# Fitting a nanobody to the HicA toxin

The target, HicA, the toxin of a bacterial toxin-antitoxin pair: MKRKELLRHLRQHGCRQLREGGNHTVFFNPSNFKTSTVPRHNEIEDFLANKICKDLGIPLVKKR

The starting binder, a 123-residue nanobody: EVQLVESGGGLVQAGGSLRLFCAASGFTVSSYFMAWLRQAPGKRREWVATILSDGNTNYADSVKDRFTISRDNAKNTVSLQMNSLKPEDTAIYFCARARYPYPDRPGPLFAYWGQGTQVTVSS

Co-folded model of the target and the binder:
Amino acid sequence: MKRKELLRHLRQHGCRQLREGGNHTVFFNPSNFKTSTVPRHNEIEDFLANKICKDLGIPLVKKR
Amino acid sequence: EVQLVESGGGLVQAGGSLRLFCAASGFTVSSYFMAWLRQAPGKRREWVATILSDGNTNYADSVKDRFTISRDNAKNTVSLQMNSLKPEDTAIYFCARARYPYPDRPGPLFAYWGQGTQVTVSS
Repeated sequence: MKRKELLRHLRQHGCRQLREGGNHTVFFNPSNFKTSTVPRHNEIEDFLANKICKDLGIPLVKKR
Repeated sequence: EVQLVESGGGLVQAGGSLRLFCAASGFTVSSYFMAWLRQAPGKRREWVATILSDGNTNYADSVKDRFTISRDNAKNTVSLQMNSLKPEDTAIYFCARARYPYPDRPGPLFAYWGQGTQVTVSS
């Protein structure tokens, strides 16, 4: 999926960008205090996108 | 040993101001992400504000423009200036430190907490 779509989904569920790193962007979910990292590539594998959602405790973006 | 000790809580009238302090020992406050969280009776602990190691700050929407997080590296403290206080701000306020200096791994952001300081805002 497109990185932009994933980021929109994260923000829609209340996650915030915490820090921009060299290879990854760190996101934070204020509701449960959890973090995950999003690669800086334009395309994110659907499996990885759903793992990031699981890490942050938000609904998945796509079915397995 | 990592320790965090909050102080400065008390009773204040609505519309008033209060400043909280978090004294840190066992680590340098500028090396970690530091936060204030709060817990009202019967509710979950709620994130209030974060100050990153580079000095950037973030706030919950409910406190934005009323609260200011800051740190004093010389005293190794983190502070929360609270203005225009409302009864809804009544809670125990906790200082927290991130688990790692740079949170590049999935999982809980915060691993150390103080005992908390009570803030009560009367109407």

The site lies mostly on HicA's strands, where Leu18, Phe28 and Phe33 offer hydrophobic surface alongside charged Arg16 and Arg19. The nanobody's third binding loop, CDR3, makes backbone hydrogen bonds with target Phe33 and Thr35. CDR1 and CDR2 reach target Leu18, while the framework meets target Arg16, Phe28, Pro30 and Phe33.

Numbering runs sequentially along each chain, with no antibody scheme. All structures and binding outcomes here are computed predictions, not laboratory measurements. Each design is compared with the best so far, called the parent sequence.

## The loops over the target's strands

What is the call on Pro106→Leu + Gly107→His: keep, cut or indifferent?

Result: Cut; predicted binding worsens. In the parent sequence, Pro106 rests against target Asp55 and Gly107 hydrogen-bonds through its backbone to target Thr35. The variant cannot be placed reliably on HicA. The loop may need proline's rigidity, glycine's flexibility or both.

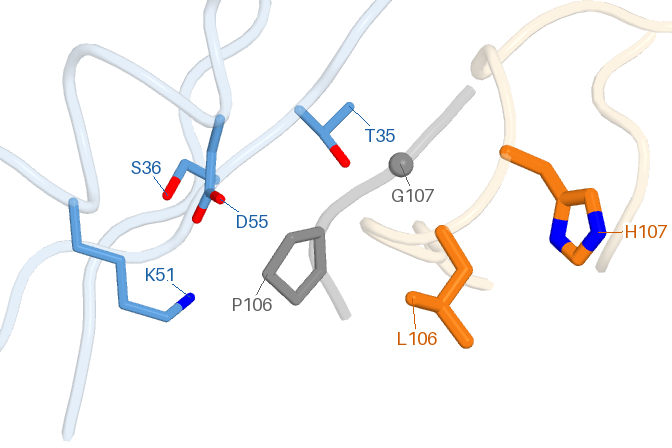
Pro106→Leu + Gly107→His, with old side chains in gray, new ones in orange and target Thr35, Ser36, Lys51 and Asp55 in blue. Throughout, dashed lines are the polar contacts of just the one model drawn; the discussion ignores those that don't recur across predictions.

Does binding rise after Phe33→Leu in the binder's CDR1?

Result: Yes, predicted binding rises, and this becomes the parent sequence. Both side chains touch target Leu18, while binder Leu52 and Leu109 lose contact with it. The smaller leucine may fit more comfortably, though the contacts alone do not explain the gain.

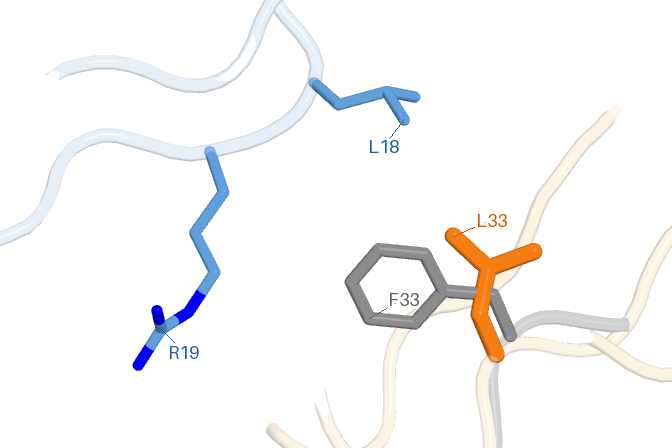
Binder Phe33→Leu beside target Leu18 and Arg19.

Does the Asn58→Asp + Pro103→Ile design bind better or worse than the parent sequence?

Result: Better; modelled binding improves, and both substitutions stay. In CDR2, Asn58 only grazes target Gln17 and Leu18, whereas negatively charged Asp58 forms a salt bridge with target Arg16. In CDR3, Ile103 retains proline's contact with target Leu18, adds target Val26 and Thr35, and makes a backbone hydrogen bond to target Arg19. Binder Pro106 also gains target Ser36, and Leu109 regains target Leu18. Either substitution could be responsible.

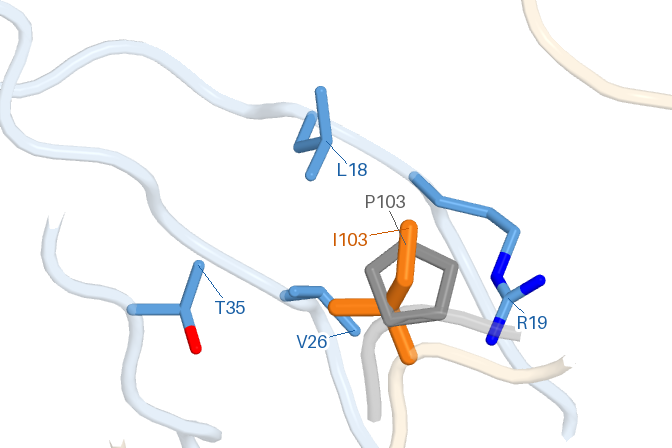
Pro103→Ile among target Leu18, Arg19, Val26 and Thr35.

How does Gly107→Asp + Phe110→Ala affect binding?

Result: Very unfavourably; predicted binding suffers badly. The parent sequence holds target Thr35 through Gly107's backbone, and target Phe28 and Phe33 through Phe110's ring. No dependable bound arrangement emerges for the variant. Aspartate may crowd the backbone pairing, and alanine removes aromatic surface, but their effects cannot be separated.

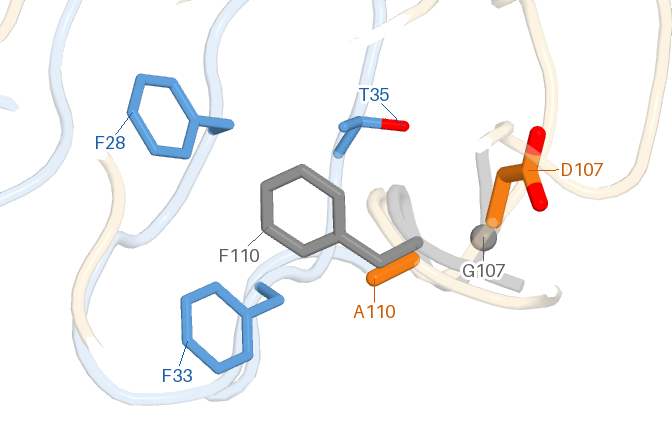
Gly107→Asp + Phe110→Ala with target Phe28, Phe33 and Thr35.

Is Arg105→Tyr + Pro108→Asn one to keep, cut or shrug at?

Result: Keep; computed binding improves, and both join the parent sequence. Position 105 retains its backbone hydrogen bond to target Thr35. Pro108 only brushes target Phe33 and Lys34, while polar Asn108 hydrogen-bonds to that lysine. Elsewhere, binder Asp104 engages target His24 and Ile103 trades packing against target Thr35 for Arg19, though Pro106 loses target Ser36 and Leu109 loses target Leu18. The new hydrogen bonds may explain the gain, with credit going to the pair.

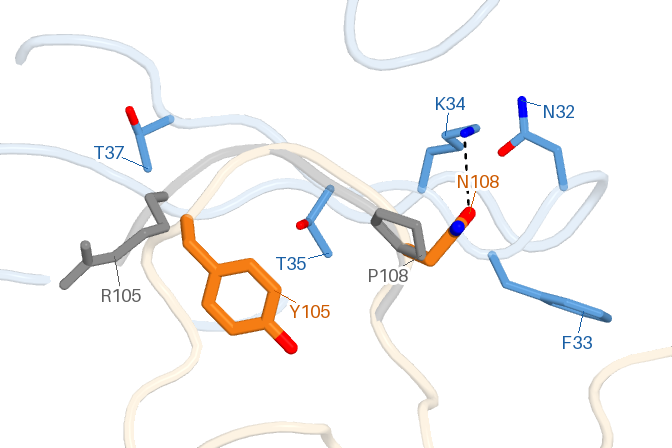
Arg105→Tyr + Pro108→Asn along target Phe33, Lys34, Thr35 and Thr37.

## Around target Leu18 and Phe28

Does binding rise with Leu109→Val?

Result: No, predicted binding falls. Valine preserves this CDR3 position's packing against target Phe28 and Thr35 and its backbone bond with target Phe33, and now packs against that residue too. Binder Arg44 gains a hydrogen bond to the backbone of target Ser31, but Asn108 loses its bond to target Lys34. The shorter side chain, branched close to the backbone, may shift the loop.

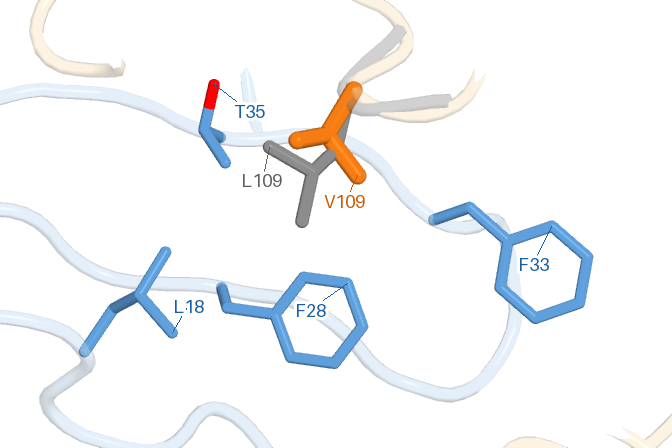
Leu109→Val with target Leu18, Phe28, Phe33 and Thr35.

Would Leu109→Asp bind better or worse than the parent sequence?

Result: Far worse; modelled binding drops sharply. Aspartate gives up leucine's packing and backbone bond, merely skimming target Phe33 and Lys34. Binder Ile103 loses target Leu18, and Asp104 loses target His24. New contacts, including a salt bridge from binder Asp54 to target Arg19, do not compensate. A charge is probably costly to bury in this greasy patch.

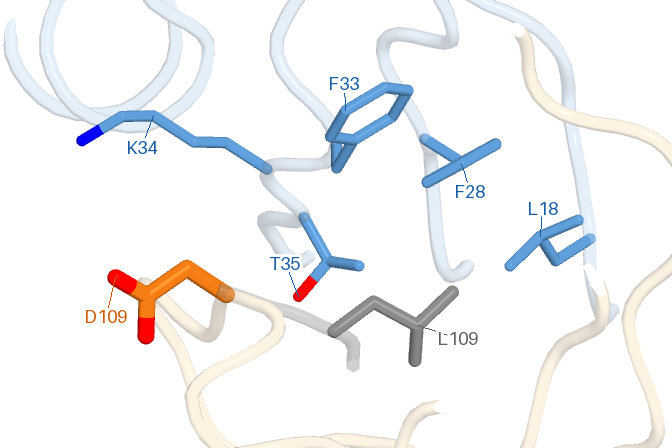
Leu109→Asp with target Leu18, Phe28, Phe33, Lys34 and Thr35.

What is the effect of Leu33→Trp in the binder?

Result: Strongly unfavourable; predicted binding is much weaker. Tryptophan still touches target Leu18 and also reaches target Arg19, so more contact need not mean a better fit. Leucine has now outperformed both phenylalanine and tryptophan, suggesting limited room for rings here.

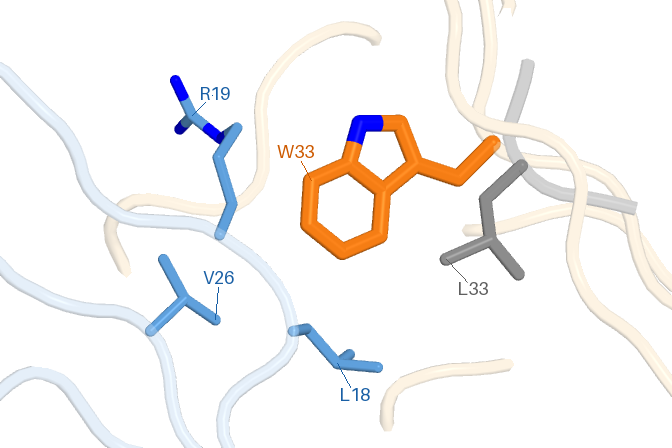
Leu33→Trp beside target Leu18, Arg19 and Val26.

## Loop side chains at the rim

Keep, cut or indifferent for Ser31→Thr in the binder's CDR1?

Result: Indifferent; predicted binding is flat, and serine stays. Neither residue touches HicA consistently, so the extra methyl group probably has little to act on.

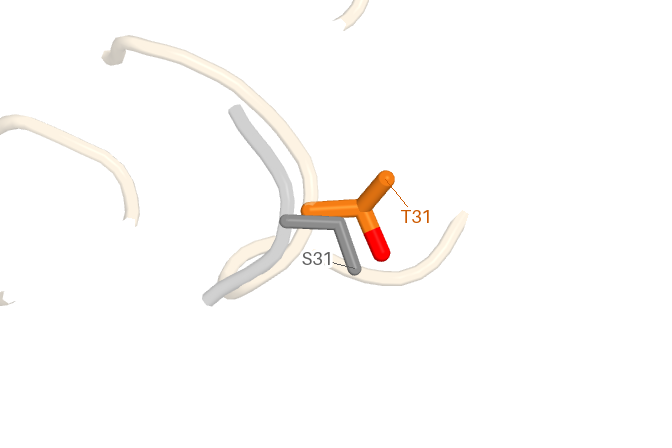
Ser31→Thr, with no target residue near enough to draw.

Does Tyr100→Gly raise binding?

Result: Yes, computed binding rises, and Gly100 is carried forward. Neither residue makes lasting contact with HicA. However, neighbouring Arg99 gains a hydrogen bond to target Thr35 and Leu109 recovers target Leu18, while Ile103 stops packing against target Arg19. The benefit looks indirect: glycine may let CDR3 settle into a better shape.

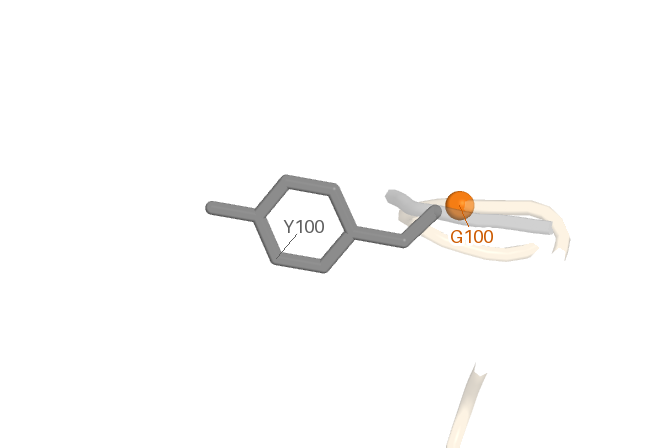
Tyr100→Gly, with no target residue close enough to show.

Is Ala111→Gly better or worse than the parent sequence?

Result: Neither; predicted binding is about the same, and alanine remains. This CDR3 position has no stable target contact either way. Added flexibility apparently does not help everywhere in the loop.

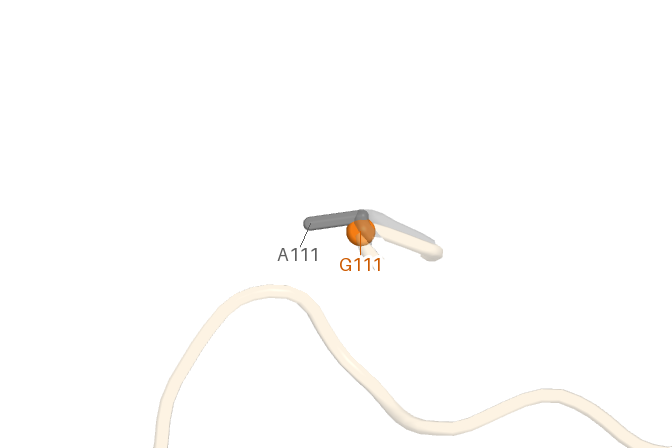
Ala111→Gly, with no target residue in drawing range.

What does Ser31→Thr do now that the binder carries Gly100?

Result: It is neutral; modelled binding is essentially unaltered. Again neither residue engages HicA steadily, and the parent sequence keeps serine.

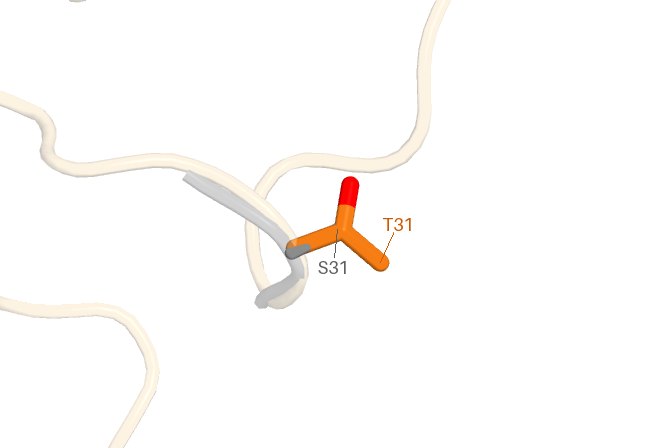
Ser31→Thr, again with no target residue near enough to draw.

What is the call on Tyr59→Phe?

Result: Indifferent; predicted binding is flat, so tyrosine stays. This CDR2 position hydrogen-bonds to target Arg16 through its backbone in both cases, which probably makes the tyrosine hydroxyl dispensable.

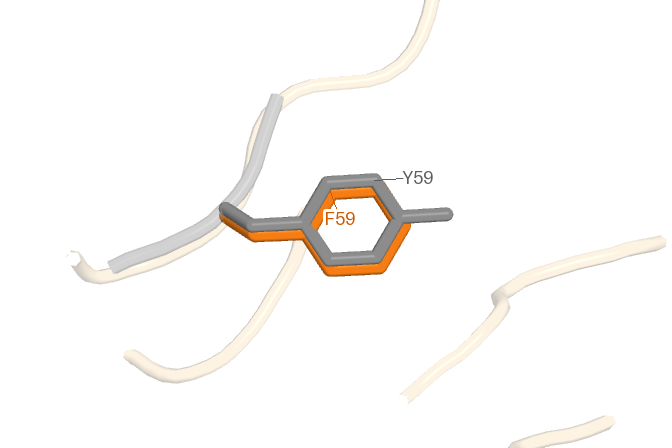
Tyr59→Phe, shown without target residues.

## CDR3 and CDR2 across the site

Does binding rise after Pro106→Phe?

Result: No, predicted binding falls steeply. Proline lies against target Ser36 and Asp55 in this parent sequence. Phenylalanine retains only Asp55, and binder Arg99 loses its bond to target Thr35. Proline's compact ring may brace the loop, which would also fit the earlier design containing Leu106.

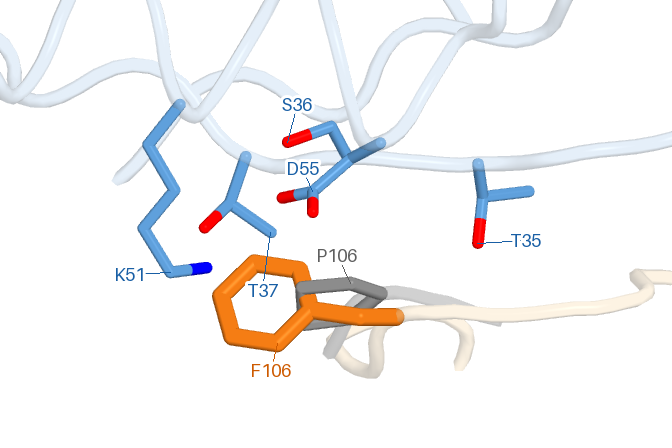
Pro106→Phe with target Thr35, Ser36, Thr37, Lys51 and Asp55.

Does Asp58→Thr + Tyr102→Gly bind better or worse?

Result: Worse; computed binding drops. Uncharged threonine replaces the salt bridge to target Arg16 with a glancing contact. Binder position 102 has no persistent target contact in either this parent sequence or the variant. The lost charge pair is the likely cause, although glycine could also alter the loop.

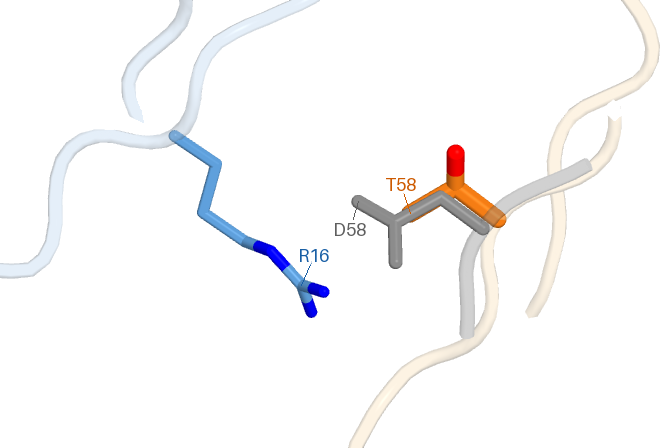
Asp58→Thr beside target Arg16.

How does Ile103→Asp affect binding?

Result: Unfavourably; predicted binding suffers. Isoleucine sits against target Leu18, whereas aspartate only skirts target Arg19 and Val26, forming no salt bridge. Binder Arg99 also loses its bond to target Thr35. Hydrophobic packing seems more useful here than a negative charge.

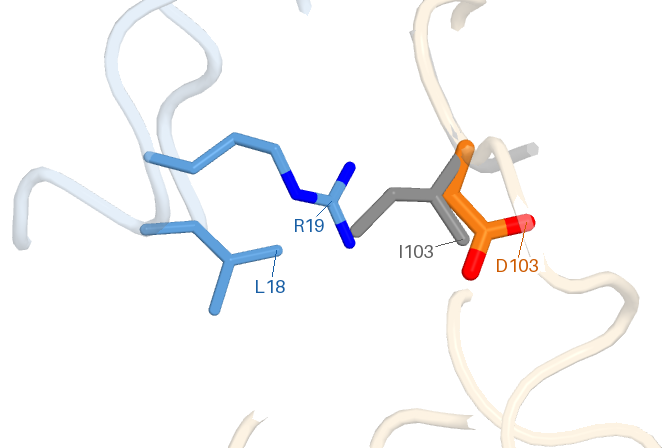
Ile103→Asp near target Leu18 and Arg19.

Is Ile103→Trp + Asp104→Ser a keep, a cut or neither?

Result: Cut; modelled binding worsens. Tryptophan keeps target Leu18 and adds target Val26, but binder Leu33 and Leu109 both lose Leu18. Asp104's packing against target Val26 gives way to serine's faint contacts with target His24, Val26 and Thr37. The large ring may displace its neighbours, though serine could share the blame.

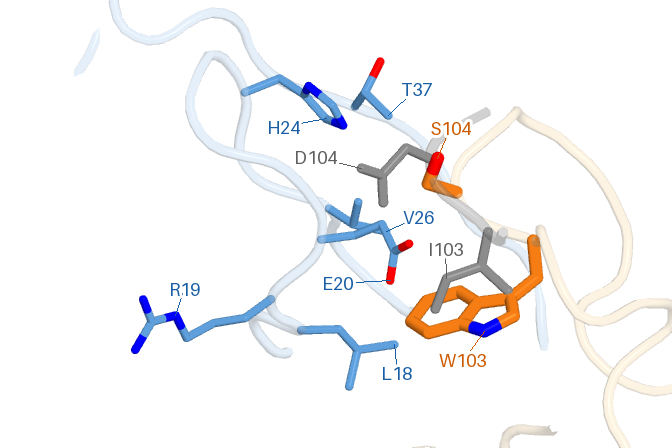
Ile103→Trp + Asp104→Ser among target Leu18, Arg19, His24, Val26 and Thr37.

Does binding rise with Tyr105→Arg + Phe110→Leu?

Result: No, predicted binding falls a long way. Position 105 keeps its backbone bond to target Thr35. Leu110 holds target Phe33 but loses target Phe28, binder Arg45 and Trp113 lose target Phe33, and Arg99 loses its bond to target Thr35. A disrupted aromatic cluster is a plausible explanation, but neither substitution is tested alone.

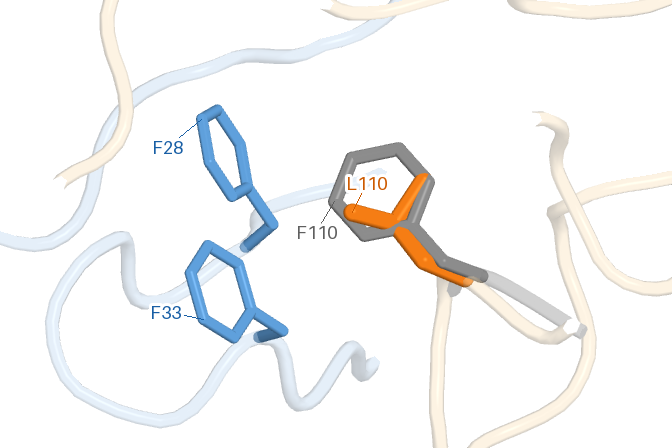
Phe110→Leu facing target Phe28 and Phe33.

Would Tyr102→His bind better or worse than the parent sequence?

Result: Neither; expected binding is about the same, and tyrosine is retained. Neither ring has a steady partner on HicA, which may explain the tolerance.

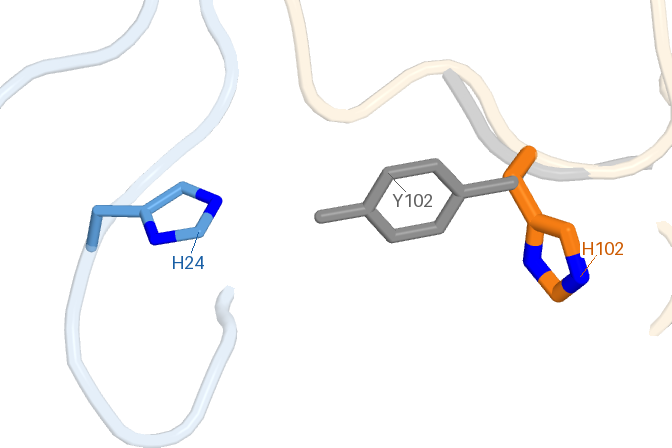
Tyr102→His near target His24.

## The whole interface

The best design carries Phe33→Leu + Asn58→Asp + Tyr100→Gly + Pro103→Ile + Arg105→Tyr + Pro108→Asn. It is predicted to bind far better than the starting nanobody, with a confidently modelled interface.

Its sequence: EVQLVESGGGLVQAGGSLRLFCAASGFTVSSYLMAWLRQAPGKRREWVATILSDGNTDYADSVKDRFTISRDNAKNTVSLQMNSLKPEDTAIYFCARARGPYIDYPGNLFAYWGQGTQVTVSS

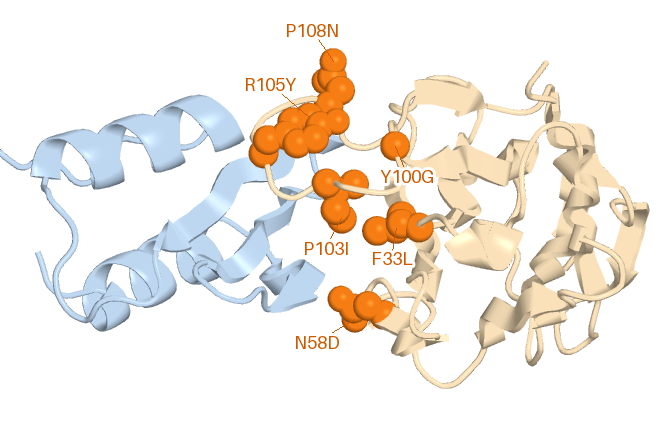
The final complex, with HicA in pale blue, the binder in pale orange and side chains that differ from the start as orange spheres.

The predictions favour well-fitted hydrophobic cover for the target's strands. Binder Leu109 and Phe110 meet target Phe28, backed by Trp47, while Phe110, Leu37, Arg45 and Trp113 surround target Phe33. Target Leu18 appears best served by medium-sized aliphatic side chains: binder Leu33, Ile103 and Leu109.

Around that core, they favour acidic Asp58 and Asp61 opposite target Arg16, and polar Asn108 beside target Lys34. CDR3 does best with Pro106 and Gly107 preserved and glycine at 100, an arrangement in which Arg99 and the backbones of Tyr105 and Gly107 all hydrogen-bond to target Thr35.

The models argue against negative charge at binder positions 103 and 109, aromatic bulk at 33 and 106, and shortening Leu109. Paired substitutions also caution against shrinking Phe110, enlarging Gly107 or Ile103, and removing the charge at 58. The modest changes tried alone at binder positions 31, 59, 102 and 111 make little predicted difference.